Designing a minibinder for a NUDIX domain protein

The target is a NUDIX domain-containing protein from Eubacteriales.

Target sequence: MEYWDLYNEKREPLGRTMLRAASKPKGEYHVVVDIWTFNSNAEVLVTLRDHVKEYYPGYWENTSGSSQAGETSLQAAIRELHEETGIRVTAEDLTYLGTFVEEAAFVDTYALCKDVPIHEIQLQEHETIDAKWIDLESLNEMVEKQIIAPPIIERFNPIKEKLFDLIDASRSSDHD

Starting binder, 70 residues: QSSFQLFSVDDLLHIYMRRAERLREELVRLIREGSSPEEIEEVAQELERTLEKIVDVLRERERERRQQQQ

Every structure and change in binding described here comes from a computational model, and none has been observed in an experiment.

What happens with R19K+E46Q in the binder? Prediction: the pair is neutral. In the first helix, R19 lies against target N41 and hydrogen bonds to it and to the backbone of target S40. Lysine keeps the positive charge and does a similar job, bonding to the backbone of both. Position 46, in the second helix, only grazes the target before and after. The starting design remains the incumbent.

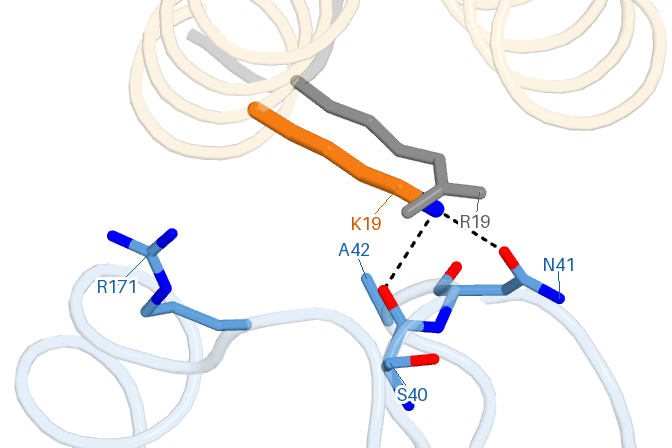
R19K beside target S40, N41, A42 and R171, with the old side chain in gray, the new one in orange and target residues in blue. Only one of the repeated predictions is pictured each time, with dashes for its possible hydrogen bonds; only those that persist from model to model count as bonds in the text.

How does L6F fare? Prediction: this substitution is strongly beneficial. L6 sits in the loop before the binder's first helix, resting on target L139, V143 and F156. Phenylalanine keeps those contacts and a backbone hydrogen bond to target N140, loses one to K160, and also reaches W36, I148 and I152. The larger ring probably fills a hydrophobic pocket that leucine leaves partly empty. This design becomes the incumbent.

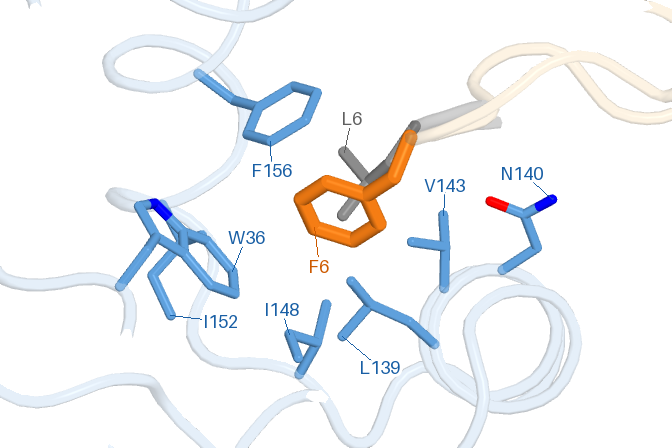
L6F among target W36, L139, V143, I148, I152 and F156.

What about S3P+F6L? Prediction: together they are strongly deleterious. Returning to leucine gives up target W36, I148 and I152, and the binder's F4 also loses touch with target I153. Position 3 has no stable contact as serine or proline. The emptier pocket is a likely cause, though proline may also constrain the loop.

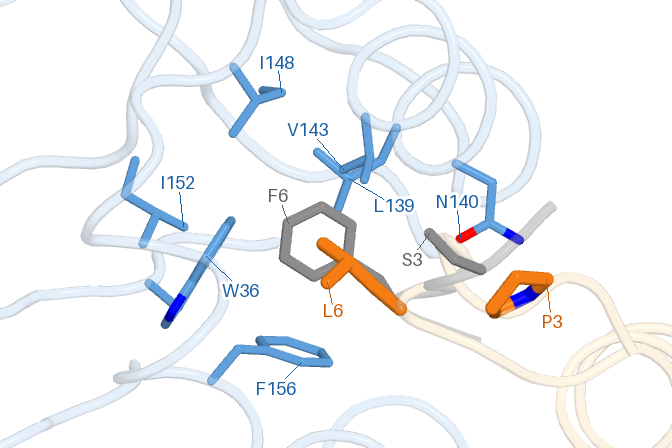
F6L, from S3P+F6L, with target W36, L139, V143, I148, I152 and F156.

And F6L+E46Q? Prediction: a deleterious change. Leucine again falls short of target W36, I148 and I152, while Q46 merely brushes target S40 and N41. The binder's I15 also slips off target I167. Since L6F alone is predicted to help so much, undoing it probably explains the loss, and F6 stays.

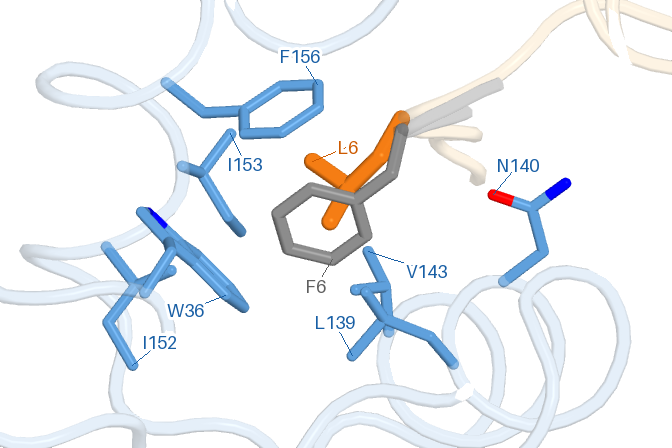
F6L with target W36, L139, V143, I152 and F156.

What does F7V+I15M do? Prediction: the combination is strongly deleterious. In the incumbent, loop residue F7 lies on target L136, F156 and F164, and I15 in the first helix covers L136, F164, I167 and D168. The new design has no reliable modelled pose. A smaller valine and a more flexible methionine may both fit this largely hydrophobic surface poorly, but their effects cannot be separated.

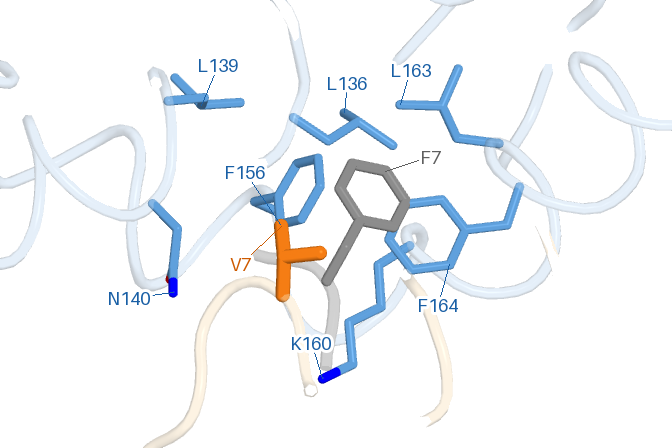
F7V with target L136, L139, F156, K160, L163 and F164.

Does L23F make a difference? Prediction: it comes out neutral. L23, in the first helix, makes no lasting contact with the target. Phenylalanine reaches target S172, but a small polar residue presumably offers the ring little to bury. Other contacts shuffle without net benefit, and the incumbent keeps L23.

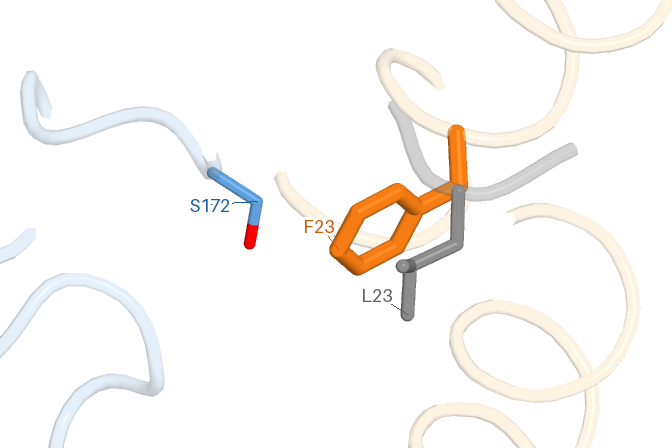
L23F next to target S172.

What is the effect of E42K? Prediction: the charge reversal is neutral. Neither glutamate nor lysine at this site in the binder's second helix engages the target steadily, which probably explains the indifference. The incumbent is unchanged.

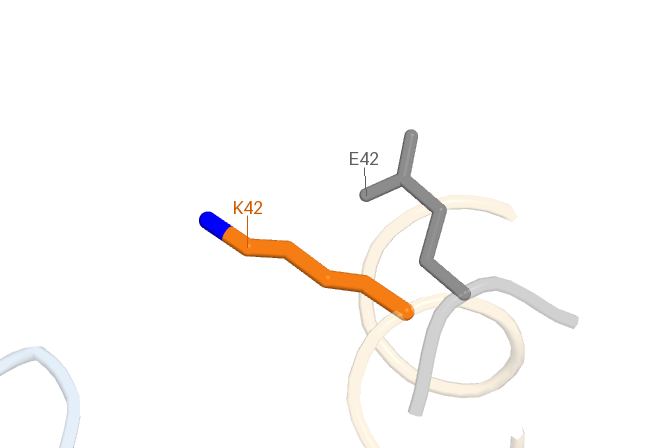
E42K, with no target residue near enough to be drawn.

How does Y16R compare? Prediction: arginine here is strongly deleterious. From the first helix, Y16 lies against target E137 and hydrogen bonds to it and to the backbone of target L136. Arginine replaces this with salt bridges to target D135 and E137, while the binder's I15 loses contact with L136. Complementary charges look attractive, but they may be poor compensation for a rigid ring that both packs and hydrogen bonds. Y16 stays.

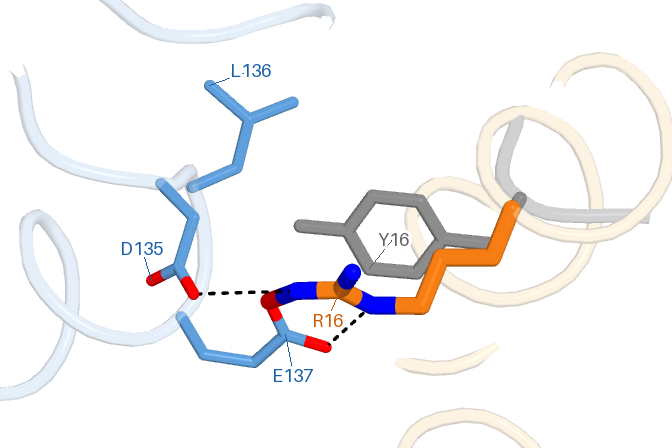
Y16R with target D135, L136 and E137.

What follows from F6H+R18E? Prediction: a strongly deleterious result. The model cannot place this binder with confidence. Histidine brings a smaller, polar ring to the position that fills the hydrophobic pocket. Meanwhile R18, in the first helix, had formed a salt bridge with target D168, which glutamate would be expected to repel. Either change could be responsible.

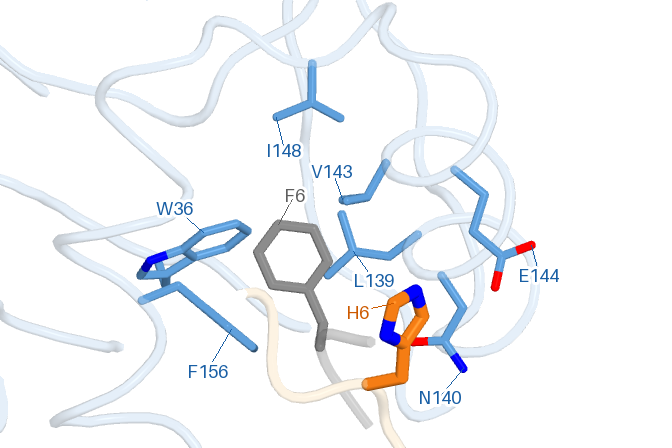
F6H with target W36, L139, V143, I148 and F156.

What about D56R? Prediction: this substitution is neutral. D56, in the second helix, has no steady partner in the incumbent, whereas arginine forms salt bridges with target D135 and E137. Surface charges already interact well with water, which may be why pairing them brings no clear gain. D56 is retained.

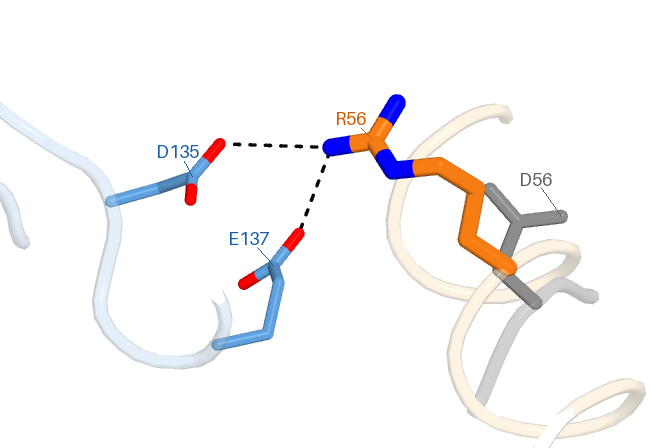
D56R with target D135 and E137.

How does F6Y turn out? Prediction: it is strongly deleterious. Tyrosine adds only a hydroxyl to the ring that sits among target W36, L139, V143, I148, I152 and F156, yet the model no longer settles on a dependable pose. The pocket may lack room for that group, or a partner for it to hydrogen bond with.

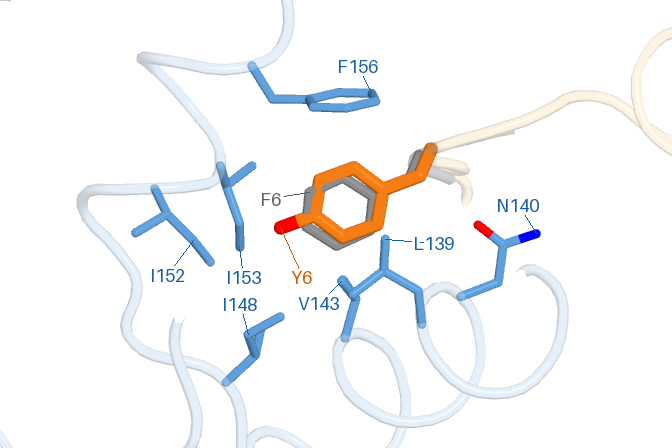
F6Y with target L139, V143, I148, I152 and F156.

What happens with R19L+E46Q? Prediction: the pair is beneficial. Leucine gives up arginine's hydrogen bonds to target S40 and N41 but still rests on N41, and Q46 now settles against N41 too. The binder's R18 gains a hydrogen bond to target S172. Two uncharged side chains may fit this spot more snugly. E46Q brought no gain alongside K19, so leucine seems to matter, although it is not tested alone. Both substitutions enter the incumbent.

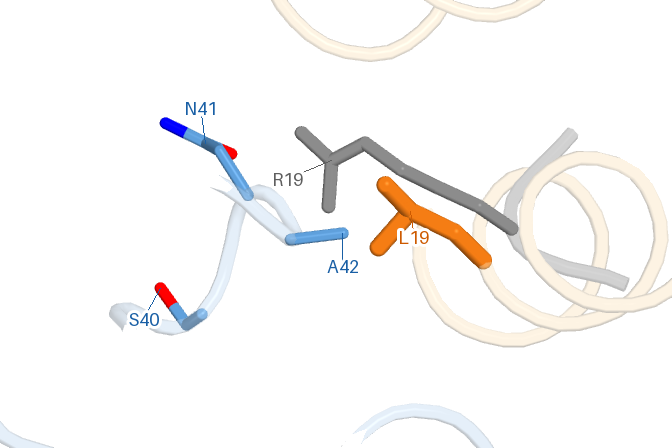
R19L with target S40, N41 and A42.

What does F6Y do in this new background? Prediction: once more, strongly deleterious. This time there is a pose to inspect. Tyrosine keeps target W36, L139, V143 and F156 but loses I148 and I152, which leucine also fails to reach. That suggests the hydroxyl prevents the ring from seating fully, and the incumbent keeps F6.

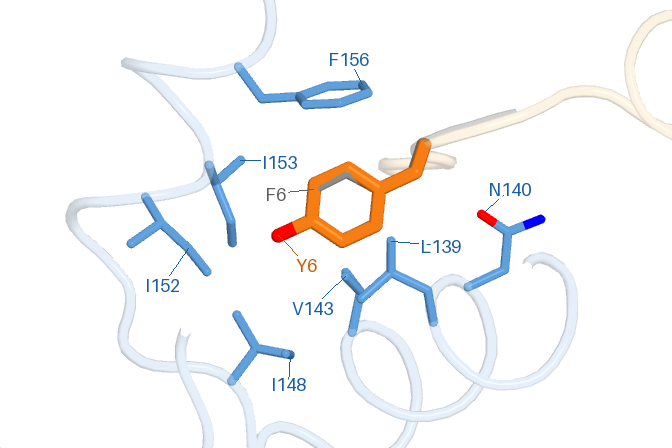
F6Y in the R19L+E46Q background, with target L139, V143, I148, I152 and F156.

How about R22E+K53Y? Prediction: these two are deleterious together. In the first helix, R22 hydrogen bonds to the backbone of target D168; glutamate bonds to that of S172 instead. In the second helix, tyrosine trades K53's salt bridge with target D135 for packing and a hydrogen bond with target E43. The binder's D11 also loses its salt bridge to target K160, and Y16 its hydrogen bond to target E137. Removing positive charge near acidic target residues may contribute, but neither substitution can be singled out.

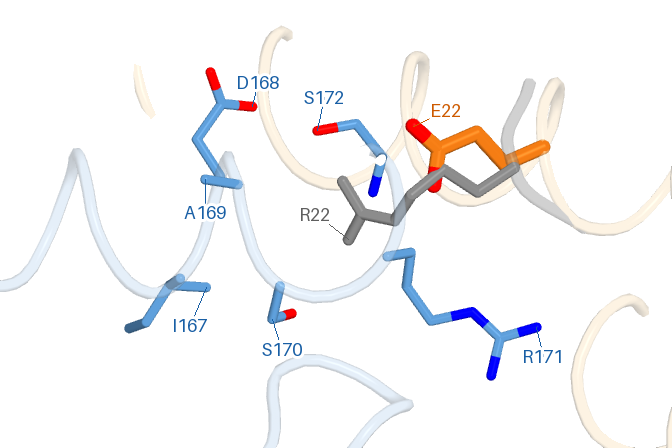
R22E with target D168, S170, R171 and S172.

And L19Q+R22G? Prediction: the net effect is neutral. Glutamine stays on target N41, reaches A42 and R171, and hydrogen bonds to S170 and the S40 backbone. Glycine surrenders most of R22's contacts, while the binder's L23 and E26 pick up target R171. Gains and losses may cancel, so neither L19 nor R22 looks indispensable. The incumbent stands.

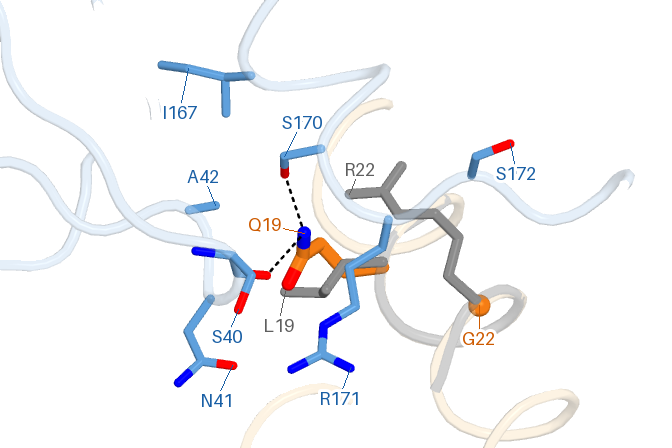
L19Q+R22G with target S40, N41, A42, S170 and R171.

What comes of D11E+L12I? Prediction: a beneficial change. Both sites are in the first helix, and both keep their partners: E11 pairs with target K160 and touches F164, while I12 lies on target L136 and E137. Elsewhere, the binder's F7 gains target K160 and L163, and Q46 bonds to the target S40 backbone, though R18 and K53 each lose a polar contact. Subtle changes in length and branching may seat the loop better, but the contacts do not reveal which substitution helps. Both join the incumbent.

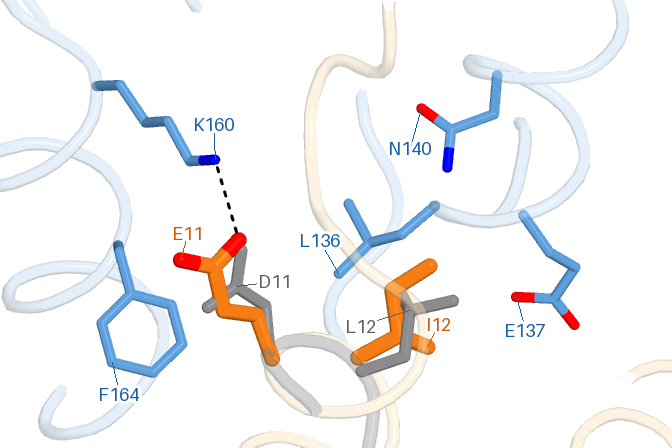
D11E+L12I with target L136, E137, K160 and F164.

How does F7N fare? Prediction: asparagine is strongly deleterious. F7 now spans target L136, F156, K160, L163 and F164, and replacing it leaves no trustworthy pose. A small polar amide probably cannot cover this hydrophobic patch. With nothing else changed, the result shows F7 matters to the model in its own right, and it stays.

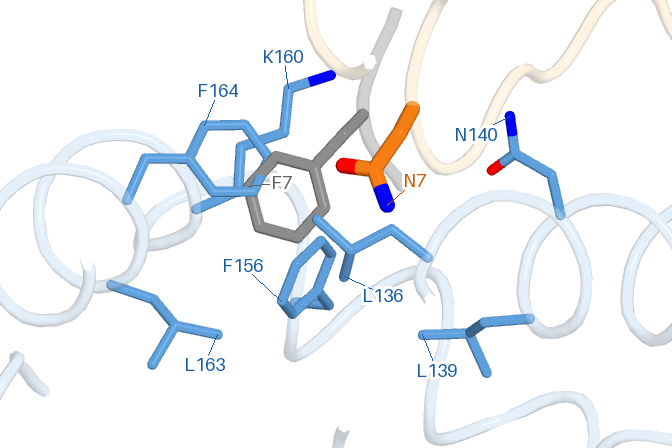
F7N with target L136, F156, K160, L163 and F164.

What does D56R do to the current incumbent? Prediction: neutral again. Where aspartate has no stable contact, arginine forms the same salt bridges with target D135 and E137 as before, and the binder's F7 additionally touches target I167. The extra contacts bring no evident advantage, so D56 remains.

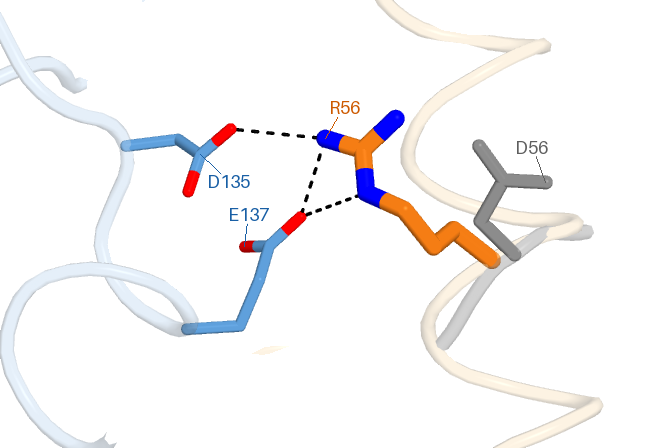
D56R in the D11E+L12I background, with target D135 and E137.

The best design overall carries L6F+D11E+L12I+R19L+E46Q. It is predicted to bind far better than the starting design, with a confidently modelled interface.

Final sequence: QSSFQFFSVDEILHIYMRLAERLREELVRLIREGSSPEEIEEVAQQLERTLEKIVDVLRERERERRQQQQ

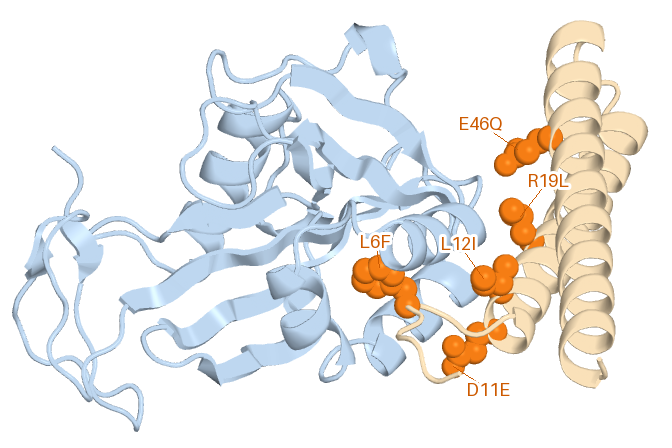
The final complex, with the target in pale blue, the binder in pale orange and side chains that differ from the start as orange spheres.

For this target, the predictions favor phenylalanine at binder positions 6 and 7. F6 fills the pocket formed by target W36, L139, V143, I148, I152 and F156, and F7 covers the adjacent patch around L136, L163 and F164. Both hold target N140 through backbone hydrogen bonds. Binder F4, I12 and I15 extend the nonpolar surface, and tyrosine suits position 16, where it packs and hydrogen bonds at target L136 and E137.

Around that core, the favored design has E11 opposite target K160, R18 opposite target D168, and uncharged L19 and Q46 against target N41, although these choices were only tested in combinations. The predictions argue against smaller or more polar side chains at 6 and 7, even tyrosine at 6, against arginine at 16, and against introducing E22 and Y53 together. They offer little reward for the changes tried at 23, 42 and 56, even where new salt bridges form.